# Recognition of a BrnT family toxin by a helical minibinder

The starting design is a 94-residue minibinder that rests its first helix, a long loop and the beginning of its third helix against the target, a BrnT family toxin. All structures and binding outcomes described here are computed predictions, and none comes from an assay.

Target sequence: MVHYLRIKVINFIKAWHADRKHNVEKHEAEEVFWNYPVYKMSKVVADGKRRYLAYGETDEGRLLVVVYEVENVNEITIITAREMEPEEKRYYYKNRRDI

Starting binder sequence: EVDDDDLPPEERLRRMAQRRLEGLVRRFKRKYGPVASEEEVRALAELLREFFERQIEAGEFPPVTPRDRVEEALRSADDPERRAQLERLRRILR

Helix 1 presents arginines to an acidic patch on the target. Binder Arg20 pairs with target Asp59 and hydrogen-bonds to the backbone of target Trp34. Binder Arg27 pairs with target Glu57, and binder Arg26 and Arg30 with target Glu60. In the binder's loop, Pro63, Val64 and Thr65 run across the target's Trp34, Tyr36 and Ile99.

## Round 1. Position 61

Mutating the binder's phenylalanine 61 to methionine increases predicted affinity, and the variant becomes the current lead. Phe61, in the loop, only grazes target Trp34, whereas Met61 lies against it and adds a hydrogen bond through its own backbone. A flexible side chain probably fits beside the indole more easily than a rigid ring.

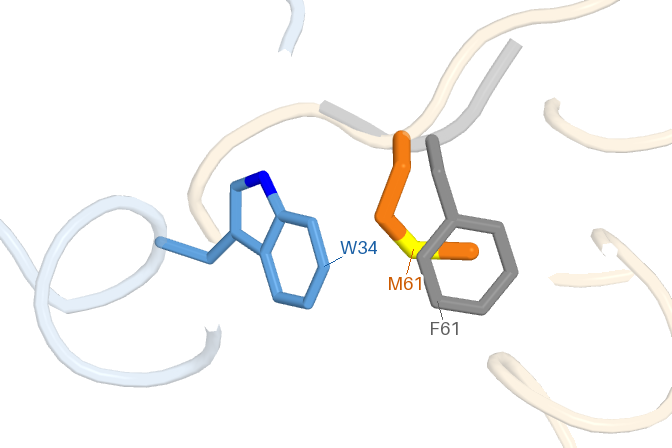
Phenylalanine 61 (gray) to methionine (orange), with target Trp34 in blue. Dashes in these pictures mark polar contacts in a single prediction; some don't hold up in repeat predictions, and the text doesn't count them.

## Round 2. Positions 24 and 64

With leucine 24 to valine and valine 64 to isoleucine, the design ranks lower and is set aside. Position 24, in helix 1, still meets target Asp59, but loop residue 64 loses its backbone hydrogen bond with target Trp34. Binder Arg20 also loses its bond to that backbone, and binder Arg19 leaves target His27. The larger isoleucine may displace the loop, though the two mutations cannot be separated.

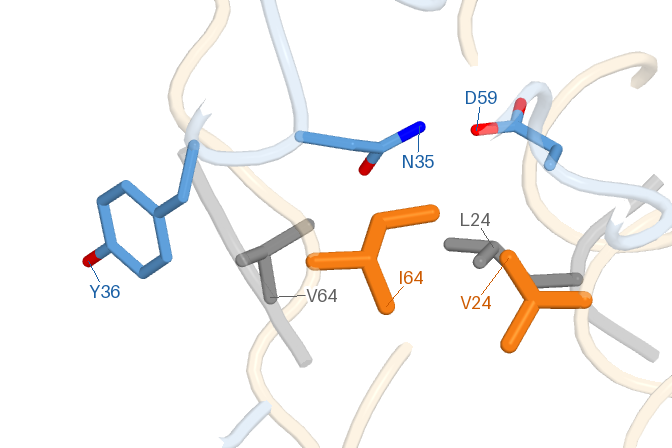
Valine 64 to isoleucine and leucine 24 to valine, with target Asn35, Tyr36 and Asp59.

## Round 3. Position 65

Changing threonine 65 to isoleucine decreases predicted affinity, so threonine stays. The new loop side chain touches target Tyr36, as threonine does, and also Ile99. These contacts do not explain the decline, although a small polar group may suit the site better.

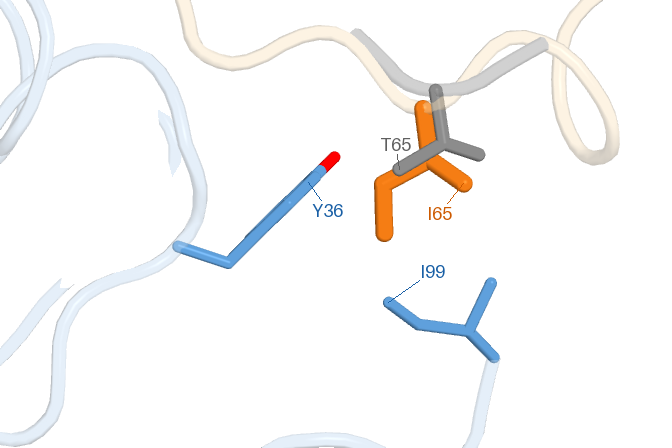
Threonine 65 to isoleucine, with target Tyr36 and Ile99.

## Round 4. Positions 62 and 71

The calculation favors proline 62 to glycine combined with glutamate 71 to alanine, and both enter the current lead. Loop residue 62 only brushes target Trp34 in either form, and residue 71, in helix 3, has no lasting partner on the target. Binder Arg67, however, gains a hydrogen bond to the backbone of target Ile99. A more pliable loop might let helix 3 settle, but either mutation could be responsible.

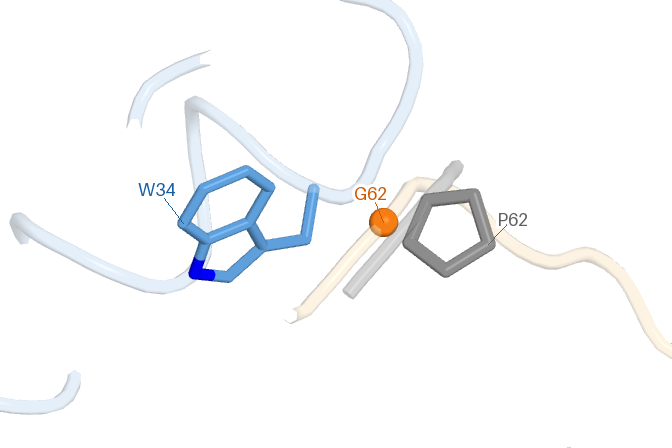
Proline 62 to glycine, with target Trp34.

## Round 5. Position 58

Alanine 58 to proline gives what is expected to be a much weaker binder, and it is dropped. Ala58 sits in helix 2 without a persistent target contact, yet the variant cannot be placed reliably on the toxin. Proline lacks the amide hydrogen that a helix uses, so it may distort the approach to the binding loop.

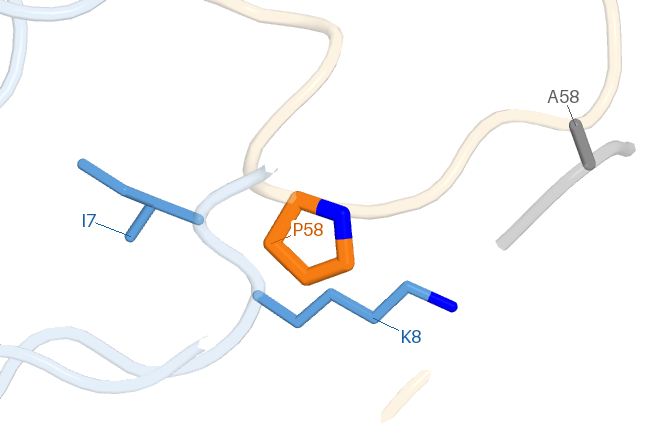
Alanine 58 to proline, overlaid on the earlier design's pose, with target Ile7 and Lys8.

## Round 6. Positions 25, 68 and 78

Valine 25 to threonine, aspartate 68 to serine and aspartate 78 to threonine together rank higher, and all are carried forward. In helix 3, residue 68 exchanges a salt bridge with target Arg97 for glancing contact with target Tyr36 and Ile99, while binder Arg67 loses its hydrogen bond to the latter. Positions 25 and 78 do not engage the target. The contacts offer no clear reason for the gain.

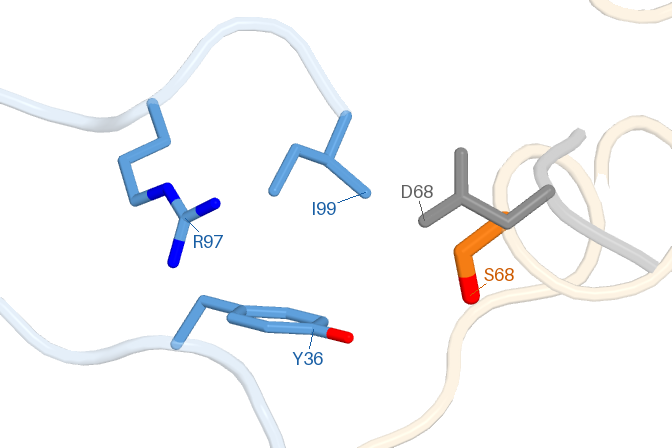
Aspartate 68 to serine, with target Tyr36, Arg97 and Ile99.

## Round 7. Positions 24, 30 and 78

Combining leucine 24 to phenylalanine, arginine 30 to glycine and threonine 78 to asparagine lowers predicted affinity, and the current lead stands. Residue 24 still rests on target Asp59, and loop residue 78 remains uninvolved. Gly30 gives up both the salt bridge to target Glu60 and the hydrogen bond to its backbone. That loss, along with glycine's poor helix propensity, is a plausible but unisolated cause.

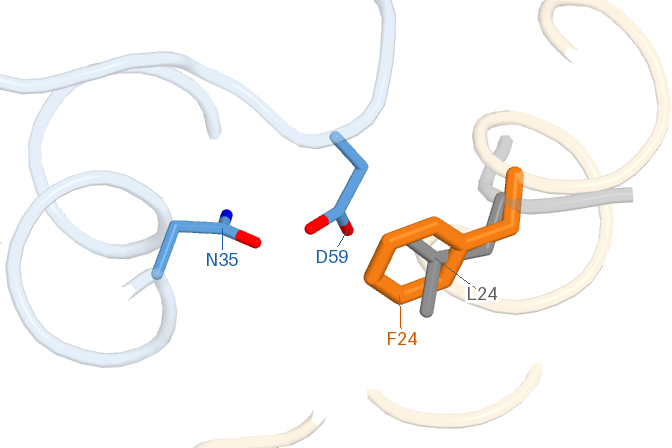
Leucine 24 to phenylalanine, with target Asn35 and Asp59.

## Round 8. Position 3

Aspartate 3 to asparagine leaves predicted affinity about the same and is not adopted. In the current lead, Asp3 of the N-terminal loop only skims target Lys26, and Asn3 holds no contact. This peripheral charge seems to contribute little.

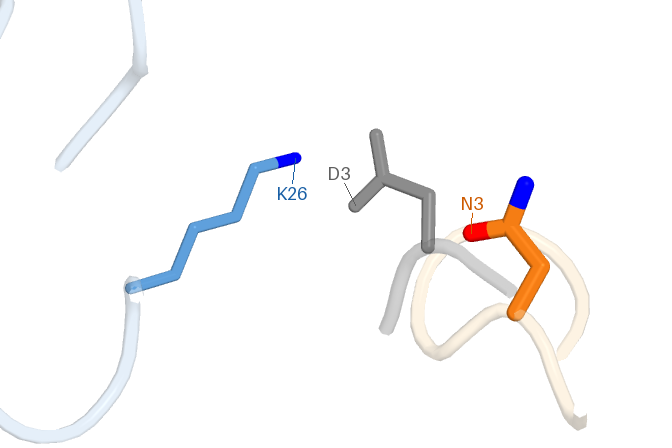
Aspartate 3 to asparagine, with target Lys26.

## Round 9. Position 64

Valine 64 to tyrosine is strongly disfavored by the calculation, so valine remains. The backbone hydrogen bond with target Trp34 survives, and binder Arg12 even gains a salt bridge to target Glu30. The contacts therefore leave the drop unexplained, though the loop may have trouble accommodating a bulky ring.

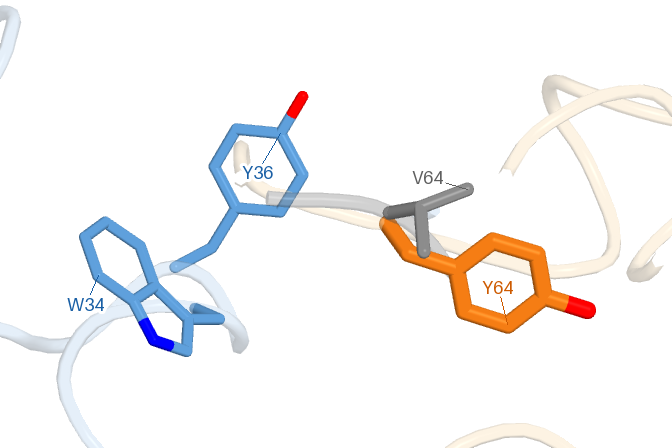
Valine 64 to tyrosine, with target Trp34 and Tyr36.

## Round 10. Positions 20 and 27

The variant carrying arginine 20 to tyrosine and arginine 27 to tyrosine ranks far lower and is discarded. No dependable bound arrangement emerges. In the current lead, these helix 1 arginines pair with target Asp59 and Glu57, respectively, which neutral tyrosines cannot do. Lost charge complementarity is a likely factor, but this round does not apportion it.

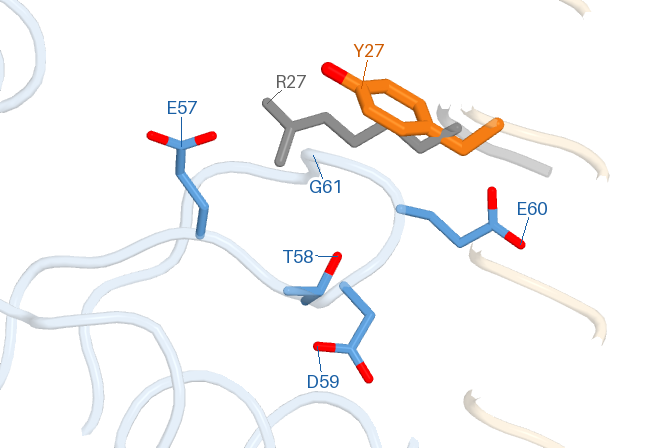
Arginine 27 to tyrosine, overlaid on the earlier design's pose, with target Glu57 through Gly61.

## Round 11. Positions 16 and 61

Methionine 16 to tryptophan with methionine 61 to tryptophan is expected to make a weaker binder, and both methionines stay. Each lies against target Trp34 in the current lead. Binder Trp61 keeps that contact, but Trp16, in helix 1, meets target His27 and Glu30 instead. Large rigid rings may fit less well around the target's indole.

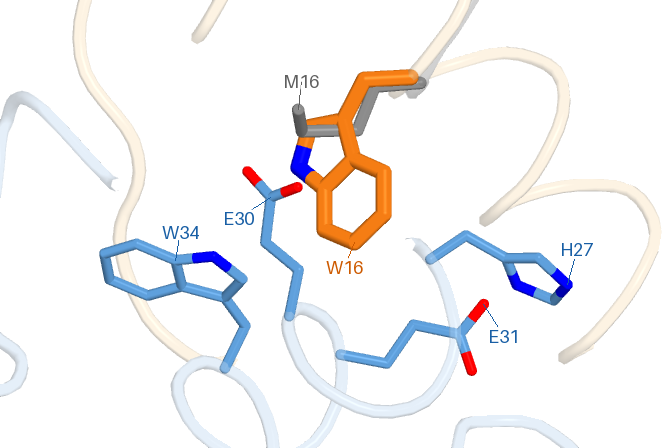
Methionine 16 to tryptophan, with target His27, Glu30, Glu31 and Trp34.

## Round 12. Positions 63 and 68

When proline 63 to glycine accompanies serine 68 to aspartate, predicted affinity decreases, and neither is kept. Pro63 nestles against target Trp34 and Tyr36, whereas Gly63 offers only a backbone hydrogen bond to Tyr36. Asp68 recovers its salt bridge with target Arg97, but binder Arg20 and Val64 lose their bonds to the Trp34 backbone. The proline ring may both cover the aromatic surface and hold the loop in register.

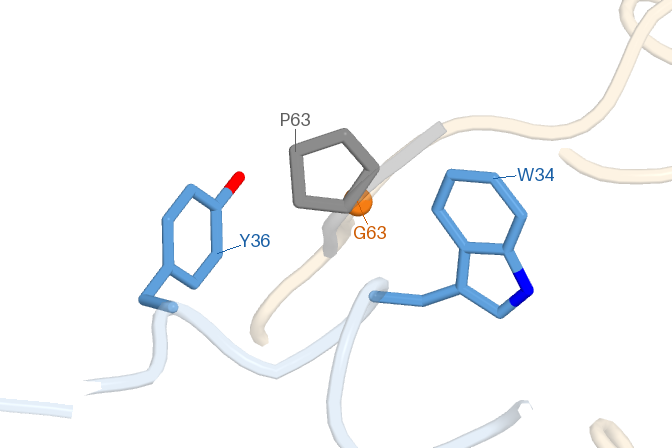
Proline 63 to glycine, with target Trp34 and Tyr36.

## Round 13. Positions 19 and 65

Arginine 19 to asparagine plus threonine 65 to tryptophan ranks far below the current lead, which is retained. Asn19, in helix 1, scarcely reaches target His27, where arginine lies snugly. Trp65 keeps target Ile99 but loses Tyr36. The bonds from binder Arg20 and Val64 to the target's Trp34 backbone also disappear, as does the salt bridge from binder Arg67 to target Asp98. Such scattered losses suggest a shift of the whole interface.

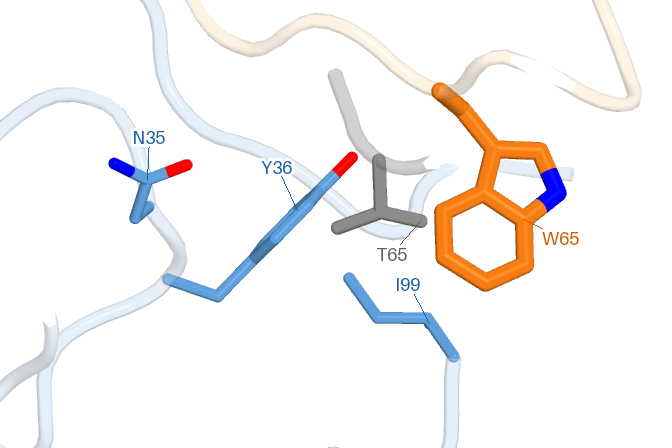
Threonine 65 to tryptophan, with target Asn35, Tyr36 and Ile99.

## Round 14. Positions 20 and 24

With arginine 20 to leucine and leucine 24 to valine, predicted affinity falls sharply, and the pair is rejected. The variant's position on the target becomes uncertain. Leucine can reproduce neither arginine's salt bridge to target Asp59 nor its hydrogen bond to target Trp34. The resemblance to round 10 points toward Arg20, although Val24 also appears in the lower-ranking variant of round 2.

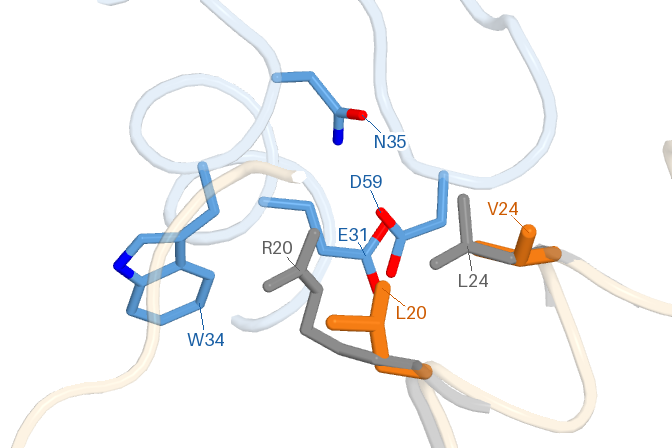
Arginine 20 to leucine and leucine 24 to valine, overlaid on the earlier design's pose, with target Glu31, Trp34, Asn35 and Asp59.

## Round 15. Position 16

Methionine 16 to isoleucine ranks about level with the current lead, which keeps methionine. Either side chain rests against target Trp34, suggesting that a medium-sized aliphatic group suffices here.

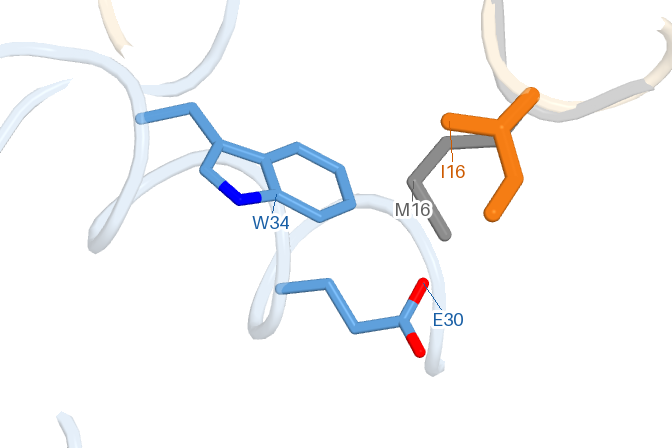
Methionine 16 to isoleucine, with target Glu30 and Trp34.

## Round 16. Positions 63 and 65

Proline 63 to isoleucine together with threonine 65 to valine is heavily disfavored by the calculation and goes no further. Ile63 still covers target Trp34 and Tyr36, but Val65 retains only target Ile99. Binder Arg20 loses its hydrogen bond to Trp34, and the binder's Glu60 parts from target Arg6. Hydrophobic contact alone may not replace proline's rigidity or threonine's hydroxyl.

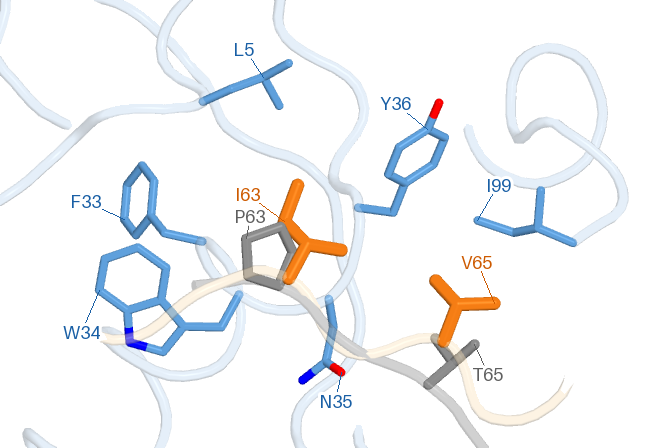
Proline 63 to isoleucine and threonine 65 to valine, with target residues including Trp34, Tyr36 and Ile99.

## Round 17. Position 27

Arginine 27 to histidine makes little difference to predicted affinity, and arginine stays. His27 preserves contact with target Glu60 and Gly61 but gives up the salt bridge to target Glu57. The pairing of binder Glu60 with target Arg6 also lapses. Both bridges appear dispensable, which casts further suspicion on the loss of Arg20 in round 10.

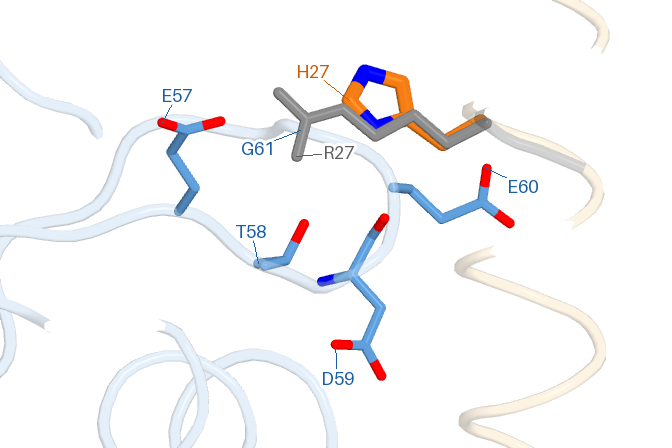
Arginine 27 to histidine, with target Glu57 through Gly61.

## Round 18. Position 64

Valine 64 to alanine is expected to bind about as well as the current lead and is not taken up. The backbone hydrogen bond with target Trp34 persists, and binder Arg12 gains a salt bridge to target Glu30. Read alongside rounds 2 and 9, this suggests a position that works through its backbone and tolerates trimming better than enlargement.

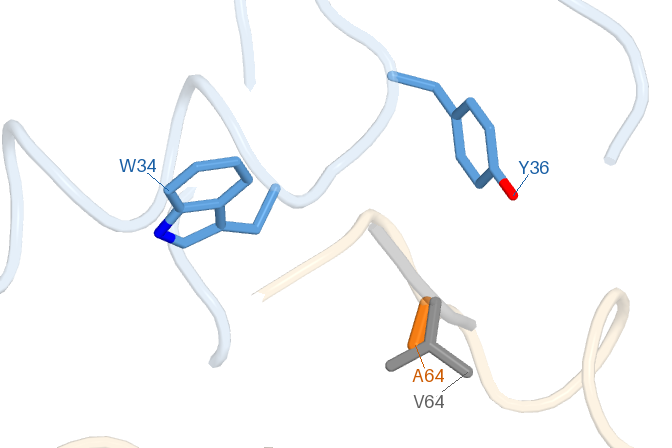
Valine 64 to alanine, with target Trp34 and Tyr36.

## The resulting design

The best design comes from round 6 and ranks far higher than the start. It carries Thr25, Met61, Gly62, Ser68, Ala71 and Thr78, and its interface is predicted with confidence.

Final binder sequence: EVDDDDLPPEERLRRMAQRRLEGLTRRFKRKYGPVASEEEVRALAELLREFFERQIEAGEMGPVTPRSRVAEALRSATDPERRAQLERLRRILR

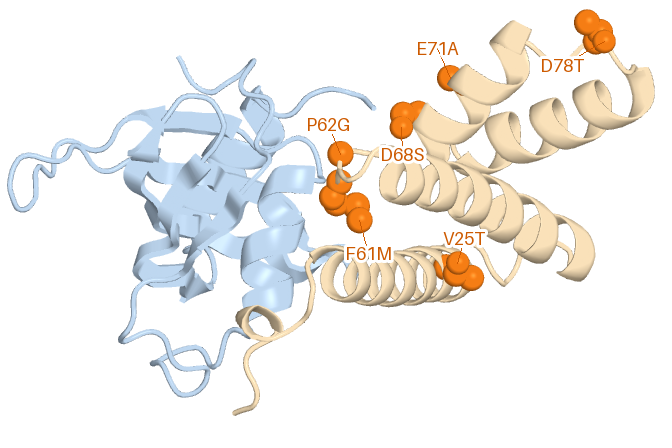
The whole final complex, with the target pale blue, the binder pale orange and side chains that differ from the start as orange spheres.

## What this target wants from a binder

The predictions favor a positively charged helix facing target Asp59 and Glu60. Binder Arg20 appears central because it links this acidic loop to target Trp34, with Leu24, Arg26 and Arg30 alongside, although none of these is mutated alone. Binder position 27 accepts histidine as well as arginine.

Around target Trp34 and Tyr36, the predictions favor methionine or isoleucine at binder position 16, methionine at 61, proline at 63, valine or alanine at 64 and threonine at 65, with the backbone of residue 64 bonded to Trp34. They disfavor tyrosine at 64, isoleucine at 65 and proline at 58 in helix 2. Combinations that remove Arg20, Arg30 or Pro63, or bring tryptophans to this aromatic patch, also rank lower and are best avoided.